Reshaping a nanobody against YwpF

The target was YwpF, a protein from the Bacillaceae, and the sequence used may be a single domain of it. The site was a patch of beta strands and adjoining loops, where hydrophobic side chains lay among charged ones. The binder was a 124-residue nanobody. All structures and outcomes here were computed, and none was tested by experiment.

Target sequence: MKTFRLISLEIVEENGLKHIELVDGLIINKEDDQNTWLIEVYTTPTNFEFFEKALQSQQEFIVRAVISKEDNDPVSFHIKARSVRKLETNISIMLQGTLKRTSRKNYAELLLKDLMDKGFSGDTLLNEFKEKLKNKPYLTPPSNTSTFSEGSVGM

Starting nanobody: QVQLQESGGGLVQAGGSLRLSCAASGRTFSINNMGWFRQAPGKEREFVAAIRFIDDRTYDADSVKGRFAISRDNAKNTVYLQMNSLKPEDTAVYYCAASQLYLGPLKGERVDYWGQGTQVTVSS

Computed backbone of the complex, before any changes:
Amino acid sequence: MKTFRLISLEIVEENGLKHIELVDGLIINKEDDQNTWLIEVYTTPTNFEFFEKALQSQQEFIVRAVISKEDNDPVSFHIKARSVRKLETNISIMLQGTLKRTSRKNYAELLLKDLMDKGFSGDTLLNEFKEKLKNKPYLTPPSNTSTFSEGSVGM
Amino acid sequence: QVQLQESGGGLVQAGGSLRLSCAASGRTFSINNMGWFRQAPGKEREFVAAIRFIDDRTYDADSVKGRFAISRDNAKNTVYLQMNSLKPEDTAVYYCAASQLYLGPLKGERVDYWGQGTQVTVSS
């Protein structure tokens, strides 16, 4: 099994991306027969109600994570909350699931929705969409990505 | 429930060595981090060393780096603290600690289980 630093985490929602503030985090590829991934999130209490409801309802959702280095492309996972723990100062959340190899919400659709939500329209929307497709901001990776490069623990 | 039992404490001369052991029993399958904290009289409990079970990564406090080494056996439910080059400032009660969380180092609010403690006394 391999461990990676969790750099950033976003929840994919119908209306865009919800950024989760990290105090710290860890991502684990168990390298088992079920291709299980674990994501441990150490975050502020403001996220407690969202994840507690998701745990209790066994809600499945998609997350986008930047792993190991800040300049890596985001990787998507199909996950459920496994546990949510309220600590003295912060909360700890365990997410469990699998790497998302094919997204029903592809990069282009997510990018377009995000730009429209930010108020872009007409030619400015088109120009910004084309520019951002070249740069690949924090959205789902290309559909043909099979594995994420593991690295040594950087920082 | 998990129970932690420390052993190996005692009196030692400055410059000497001790090896602390902590055996975990009970529902140990849920333990993913173990480590050691210490508390000297009149001071707050402080982190000493920890080992993360998922990859055996170890963490040391700066005050003990190079002198103390944490390890575990193949059974994975017992950890050791090898303490070398002991100083009078190392005199404290040493507590074994364990967590169900994977994220290391084992710190403060993330500890789930504490041992009863074992006294280490370093004479000058």

Residues are numbered sequentially along each chain, without an antibody numbering scheme. In the starting model, the binder's CDR2 used I54 and D55 to reach the area around target T3. In CDR3, L101, Y102 and L103 lay against the strands, and the backbone of the latter two hydrogen-bonded to target E40. Binder E109 and R110 met target Y42, and binder D112 paired with target R85. Every swap below was made in the binder, and every step was compared with the best design so far.

The first step, I54→V in CDR2, gave a better predicted binder. Valine rested against target M1, T3 and I28, just as isoleucine had. The contacts did not explain the gain, though a shorter branched side chain may have fitted this spot more easily. V54 was carried forward.

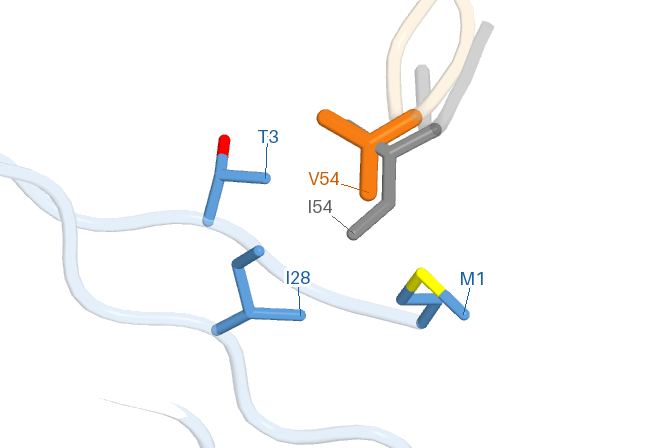
I54→V beside target M1, T3 and I28, with the old side chain gray, the new one orange and target residues blue. Throughout, dashed lines are the polar contacts of just the one model drawn; some don't hold up in repeat predictions, and the text doesn't count them.

L103→K, in CDR3, ranked far worse. Leucine had lain against target D24, G25, E40 and Y42, whereas the lysine variant could not be placed on the target with confidence. The nearby acids might seem to invite a positive charge, but the result suggested that this position needed nonpolar packing, perhaps because a partly buried amine gives up too much hydration.

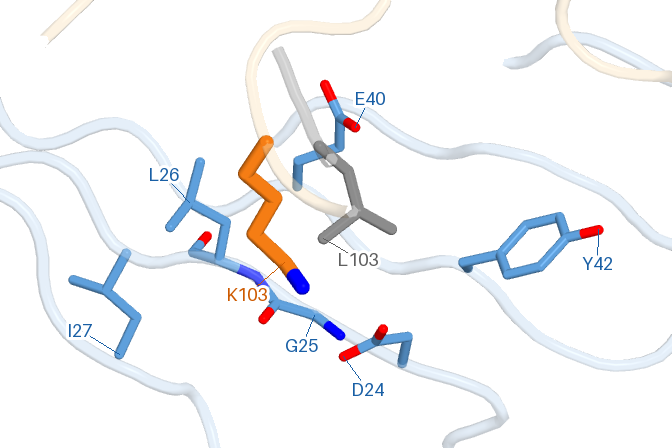
L103→K, overlaid on the earlier design's pose, near target D24, G25, E40 and Y42.

The calculation strongly disfavored L101→P. The CDR3 leucine had leaned on target R85 and S92, and with proline no reliable binding mode emerged. Proline restricts the backbone and removes an amide hydrogen, so it may have distorted the neighboring stretch that bonded to target E40, besides giving up leucine's reach.

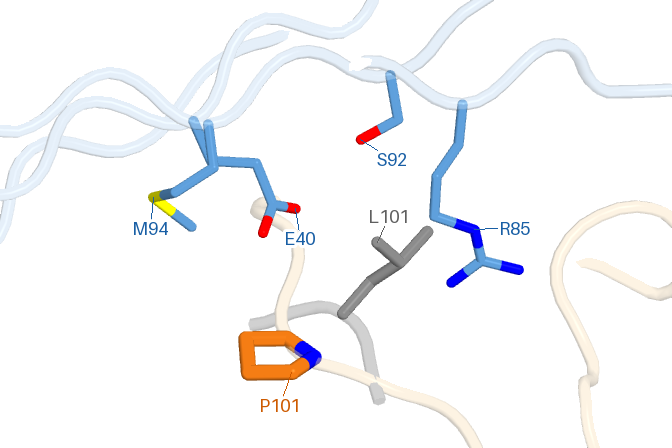
L101→P, overlaid on the earlier design's pose, near target E40, R85, S92 and M94.

L101→V/E109→S/D112→Y, all in CDR3, made a much poorer predicted binder. The step shortened the leucine, removed the acid that paired with target R85, and replaced a glutamate that had hydrogen-bonded to target Y42 and the backbone of E88, T89 and N90. The modelled complex became uncertain, and no one swap could be blamed.

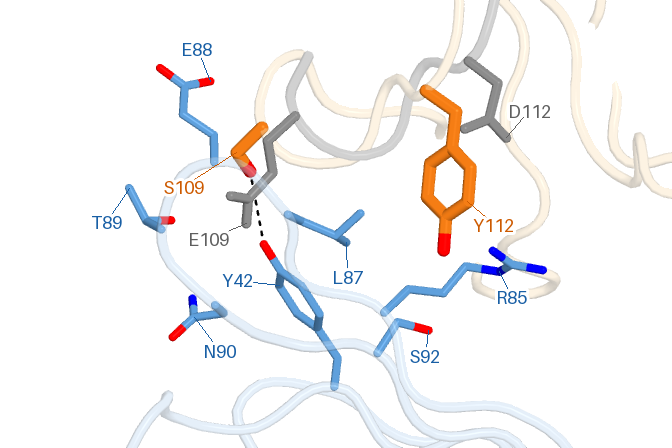
E109→S and D112→Y near target Y42, R85 and the loop from L87 to N90.

R110→S was predicted to impair binding. Arginine had packed against the ring of target Y42, while serine only brushed R85 and L87. Binder L103 also left Y42 and picked up L26, and binder E109 lost part of its hold on target T89 and N90. The long arginine side chain therefore seemed to support its CDR3 neighbors as well as covering the tyrosine.

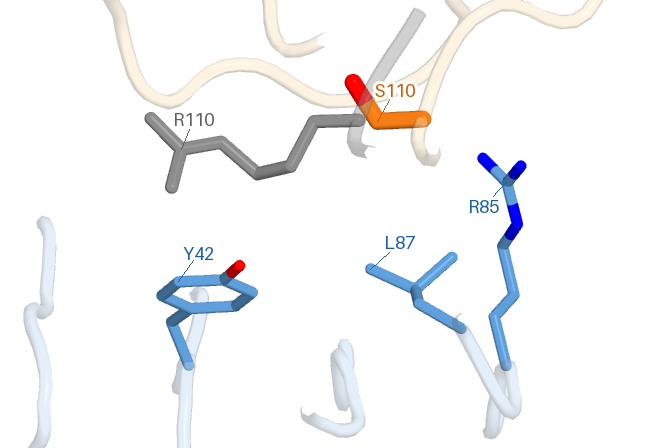
R110→S with target Y42, R85 and L87.

Next came R52→Y/L101→W/G104→A, which ranked far worse. R52 in CDR2 had rested on target L26, L101 had met R85 and S92, and G104 had only grazed D24. The variant had no dependable placement. Tryptophan could have crowded the strands, or alanine could have hindered a turn that relied on glycine, but these effects could not be separated from losing the arginine.

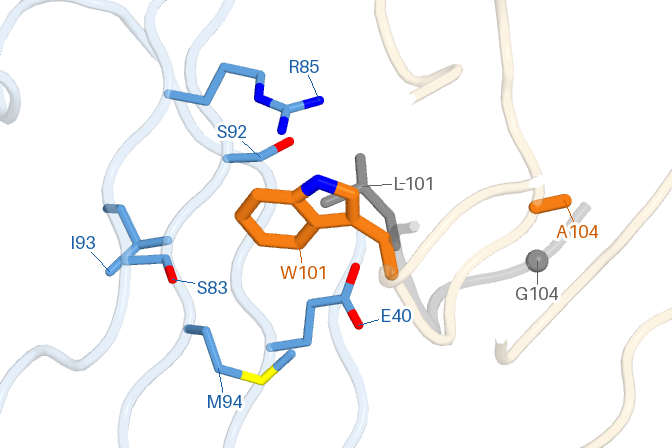
L101→W and G104→A, with target E40, R85, S92 and M94.

R52→I by itself was predicted to be strongly deleterious. Arginine had reached target L26, but isoleucine kept no lasting contact, and binder V54 came away from target I28. New CDR3 contacts, including a salt bridge from binder R110 to target D24, did not compensate. A hydrophobic residue might have seemed a natural partner for L26, yet arginine's length probably mattered more, both for reaching the target and for seating CDR2.

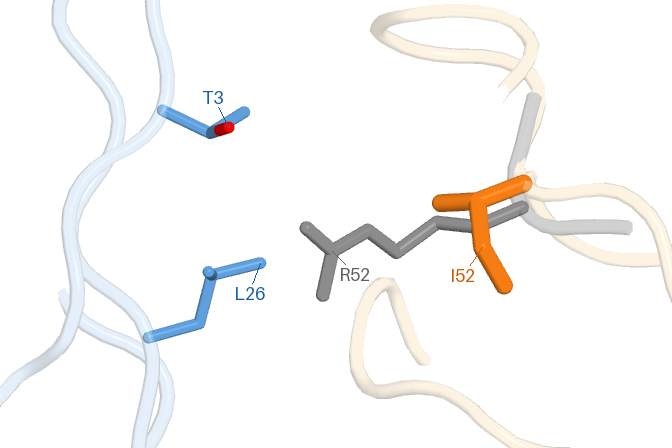
R52→I with target T3 and L26.

K107→F/E109→W/R110→S in CDR3 also ranked far worse. Phenylalanine settled against target D24, where lysine had merely skimmed Y42, and serine hydrogen-bonded to R85. Tryptophan, however, found no stable partner to replace the glutamate's network. The nanobody shifted, and CDR2 lost its contacts from V54 to target I28 and from D55 to T3. R110→S had already been unfavorable alone, so the aromatic swaps could not be judged individually.

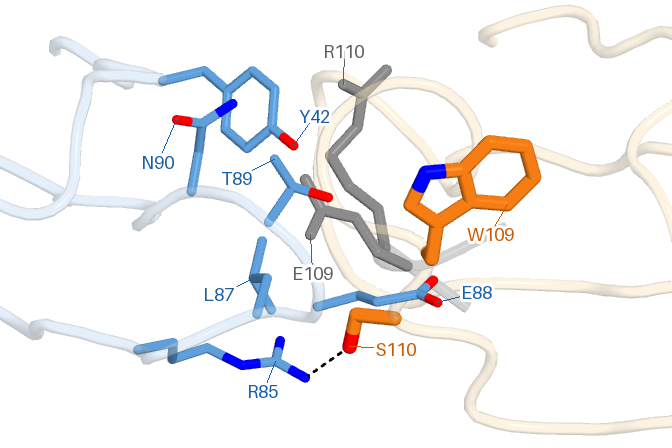
E109→W and R110→S near target Y42, R85 and the loop from L87 to N90.

Predicted binding fell sharply with D55→S/Y102→F/E109→P. Serine lost the hydrogen bond that D55 had made to target T3, and proline made only glancing contact with L87 and E88. Phenylalanine preserved much of the tyrosine's role, keeping I28, M94 and the backbone bond to E40 while trading L38 for L26. The binder moved, and V54 again left target I28. The lost polar contacts on either side were plausible causes, though neither was isolated.

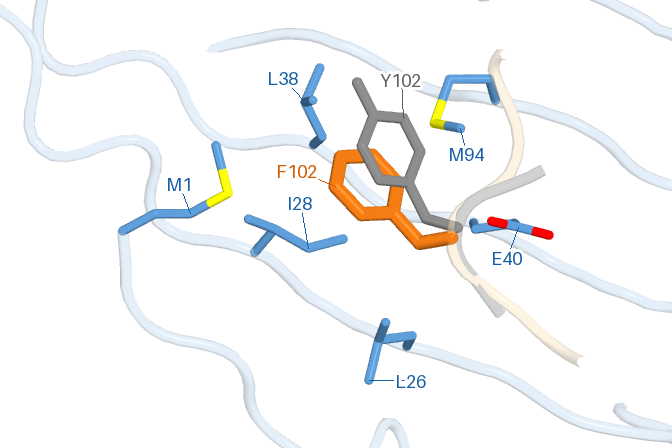
Y102→F among target L26, I28, L38, E40 and M94.

V54→Q/L103→F/D112→G was heavily disfavored. It put a polar side chain beside target M1 and I28, placed a rigid ring where leucine had fitted between D24 and Y42, and removed the charge facing R85. No trustworthy pose was found, and any of these swaps might have been responsible.

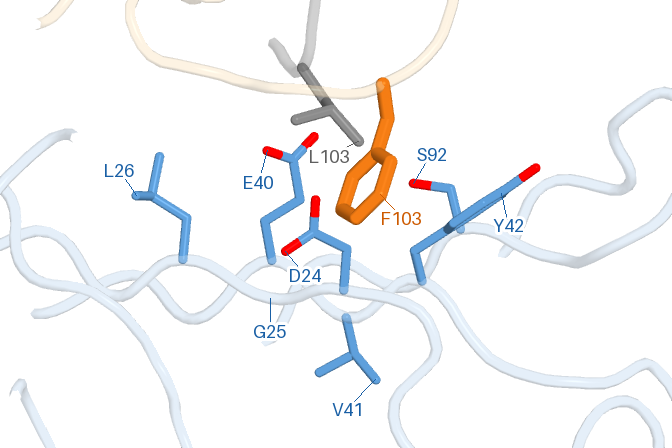
L103→F near target D24, G25, L26, E40 and Y42.

Q100→E, in CDR3, was predicted to be neutral. Both glutamine and glutamate made only marginal contact with target R85. An acid near an arginine can look attractive, but no salt bridge formed, perhaps because binder D112 already filled that role. The swap was not kept.

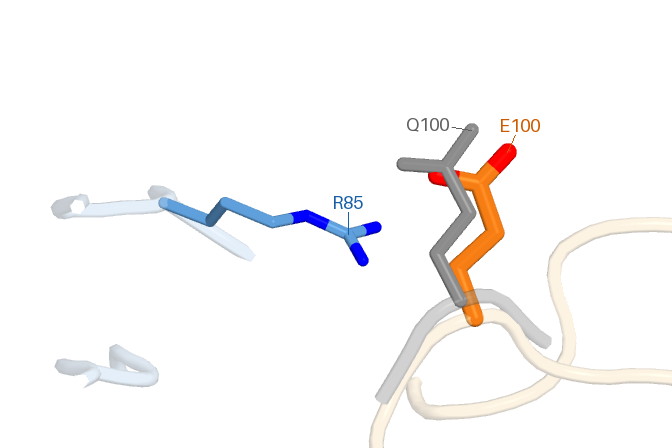
Q100→E beside target R85.

The step L103→M/E109→D/D112→E was predicted to improve binding. Methionine kept leucine's contacts, including the backbone bond to target E40, and also reached L26, as a flexible nonpolar chain might on an uneven surface. The shorter D109 gave up the loop from L87 to N90 but hydrogen-bonded to Y42 through both side chain and backbone. The longer E112 retained the salt bridge to R85 and added packing against L87.

Nearby, binder R52 gained a hydrogen bond to target T3, and Q100 closed in on R85. Binder L101 moved from R85 and S92 toward L87, and Y102 left L38. Each swap had preserved chemical character while changing shape or reach, and the credit belonged to the set. All were carried forward with V54.

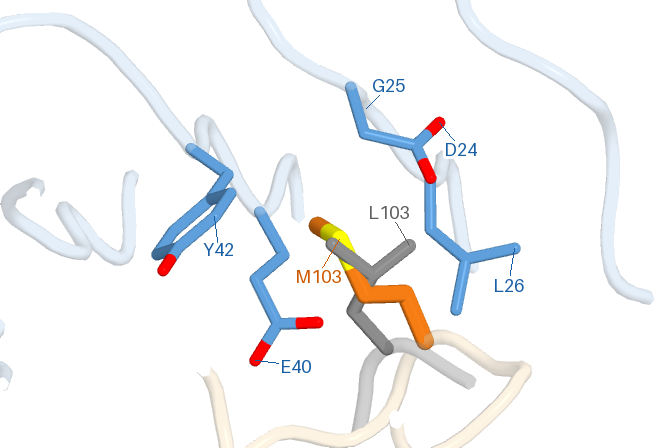
L103→M among target D24, G25, L26, E40 and Y42.

On this new background, L101→V/Y102→L/G104→D ranked far worse. Valine kept target L87 but lost E40 and Y42. Leucine at 102 held the backbone bond to E40 but exchanged I28 for L26, and aspartate at 104 sat loosely by target D24, where like charges could repel. Binder R52 and V54 both lost T3. Reduced packing from the smaller side chains was one possible explanation, and replacing the glycine was another.

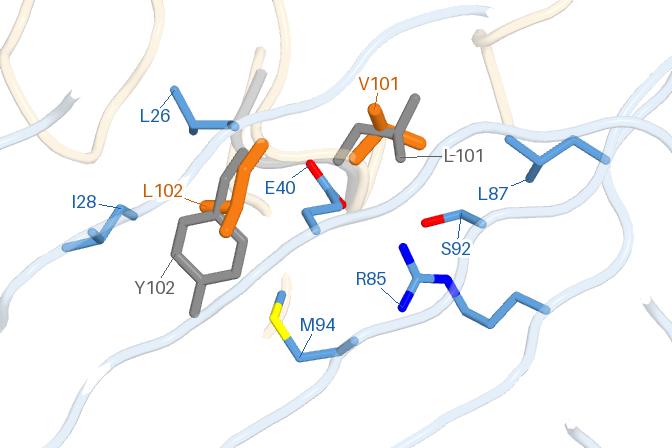
Y102→L and L101→V near target L26, I28, E40, L87 and M94.

D109→T left the ranking essentially unchanged. Threonine gave up the hydrogen bonds to target Y42 and rested against E88 instead, while binder R52 lost its bond to T3. Those bonds, and the negative charge at 109, thus appeared dispensable in this setting. The best design so far kept D109.

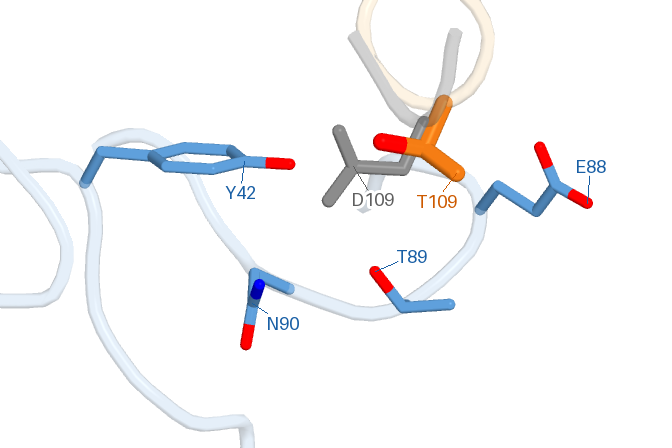
D109→T near target Y42, E88, T89 and N90.

G104→M/G108→A/E112→D yielded a poorer predicted binder. The glycines had lightly touched target D24 and E88, and neither replacement held a contact. D112 still paired with R85 but no longer reached L87, and new contacts from binder D109 to target E88 and T89 did not offset the changes. The cost could have come from the shorter acid or from a less pliable CDR3.

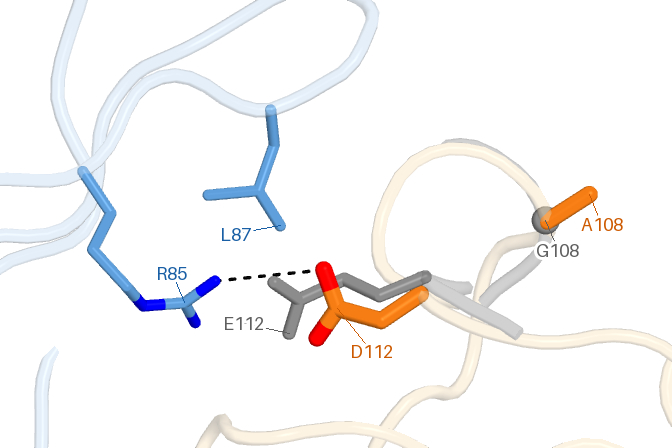
E112→D and G108→A, with target R85 and L87.

Y102→D/M103→R/G108→A was predicted to impair binding severely. Charged side chains replaced the tyrosine that had covered target I28 and M94 and the methionine that had spanned D24, L26 and Y42. The model no longer settled on a credible complex. This agreed with the earlier lysine result at 103, although arginine's own share was unknown.

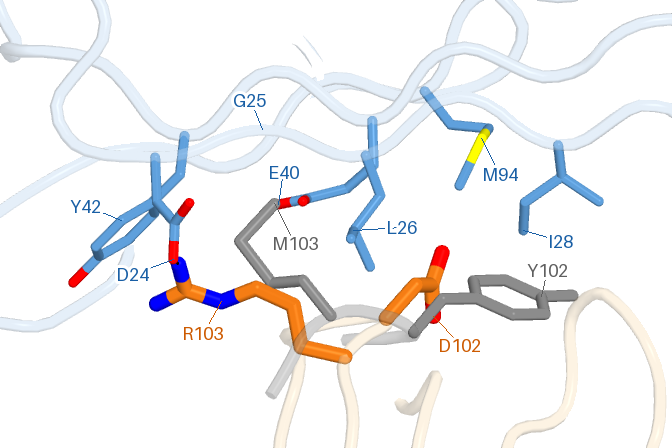
M103→R and Y102→D near target D24, L26, I28, E40, Y42 and M94.

The best design overall carried I54→V/L103→M/E109→D/D112→E. It ranked far better than the starting nanobody, and its interface was predicted with confidence.

Final nanobody: QVQLQESGGGLVQAGGSLRLSCAASGRTFSINNMGWFRQAPGKEREFVAAIRFVDDRTYDADSVKGRFAISRDNAKNTVYLQMNSLKPEDTAVYYCAASQLYMGPLKGDRVEYWGQGTQVTVSS

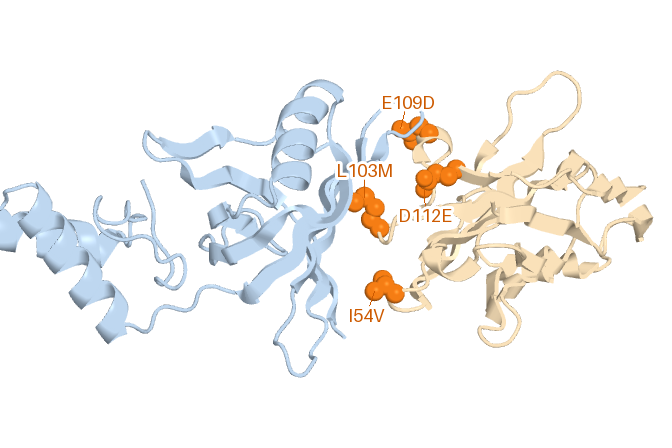
The final complex, with the target pale blue, the binder pale orange and side chains that differ from the start as orange spheres.

Taken together, the predictions favored a nonpolar CDR3 center lying across the target's strands. That meant leucine at binder 101, tyrosine at 102 over target I28 and M94, and methionine or leucine at 103 between target D24 and Y42, with the backbone of 102 and 103 bonded to target E40. In CDR2 they favored a small branched hydrophobe at 54 against target M1, T3 and I28, and long-reaching arginine at 52, with D55 retained beside T3. Arginine was also preferred at 110, where it finally covered target Y42 and paired with D24. The best design had glutamate at 112, meeting both target R85 and L87, while 109 accepted aspartate or threonine and 100 accepted glutamine or glutamate.

The clearest things to avoid, by these calculations, were lysine at 103, proline at 101, isoleucine at 52 and serine at 110. Charge at 102, bulky rings at 101, 103 or 109, loss of the acid at 112 and replacement of G104 or G108 were disfavored only in combinations, so those cautions were less certain. The predicted gains came from modest changes in length and shape that kept each position's chemistry.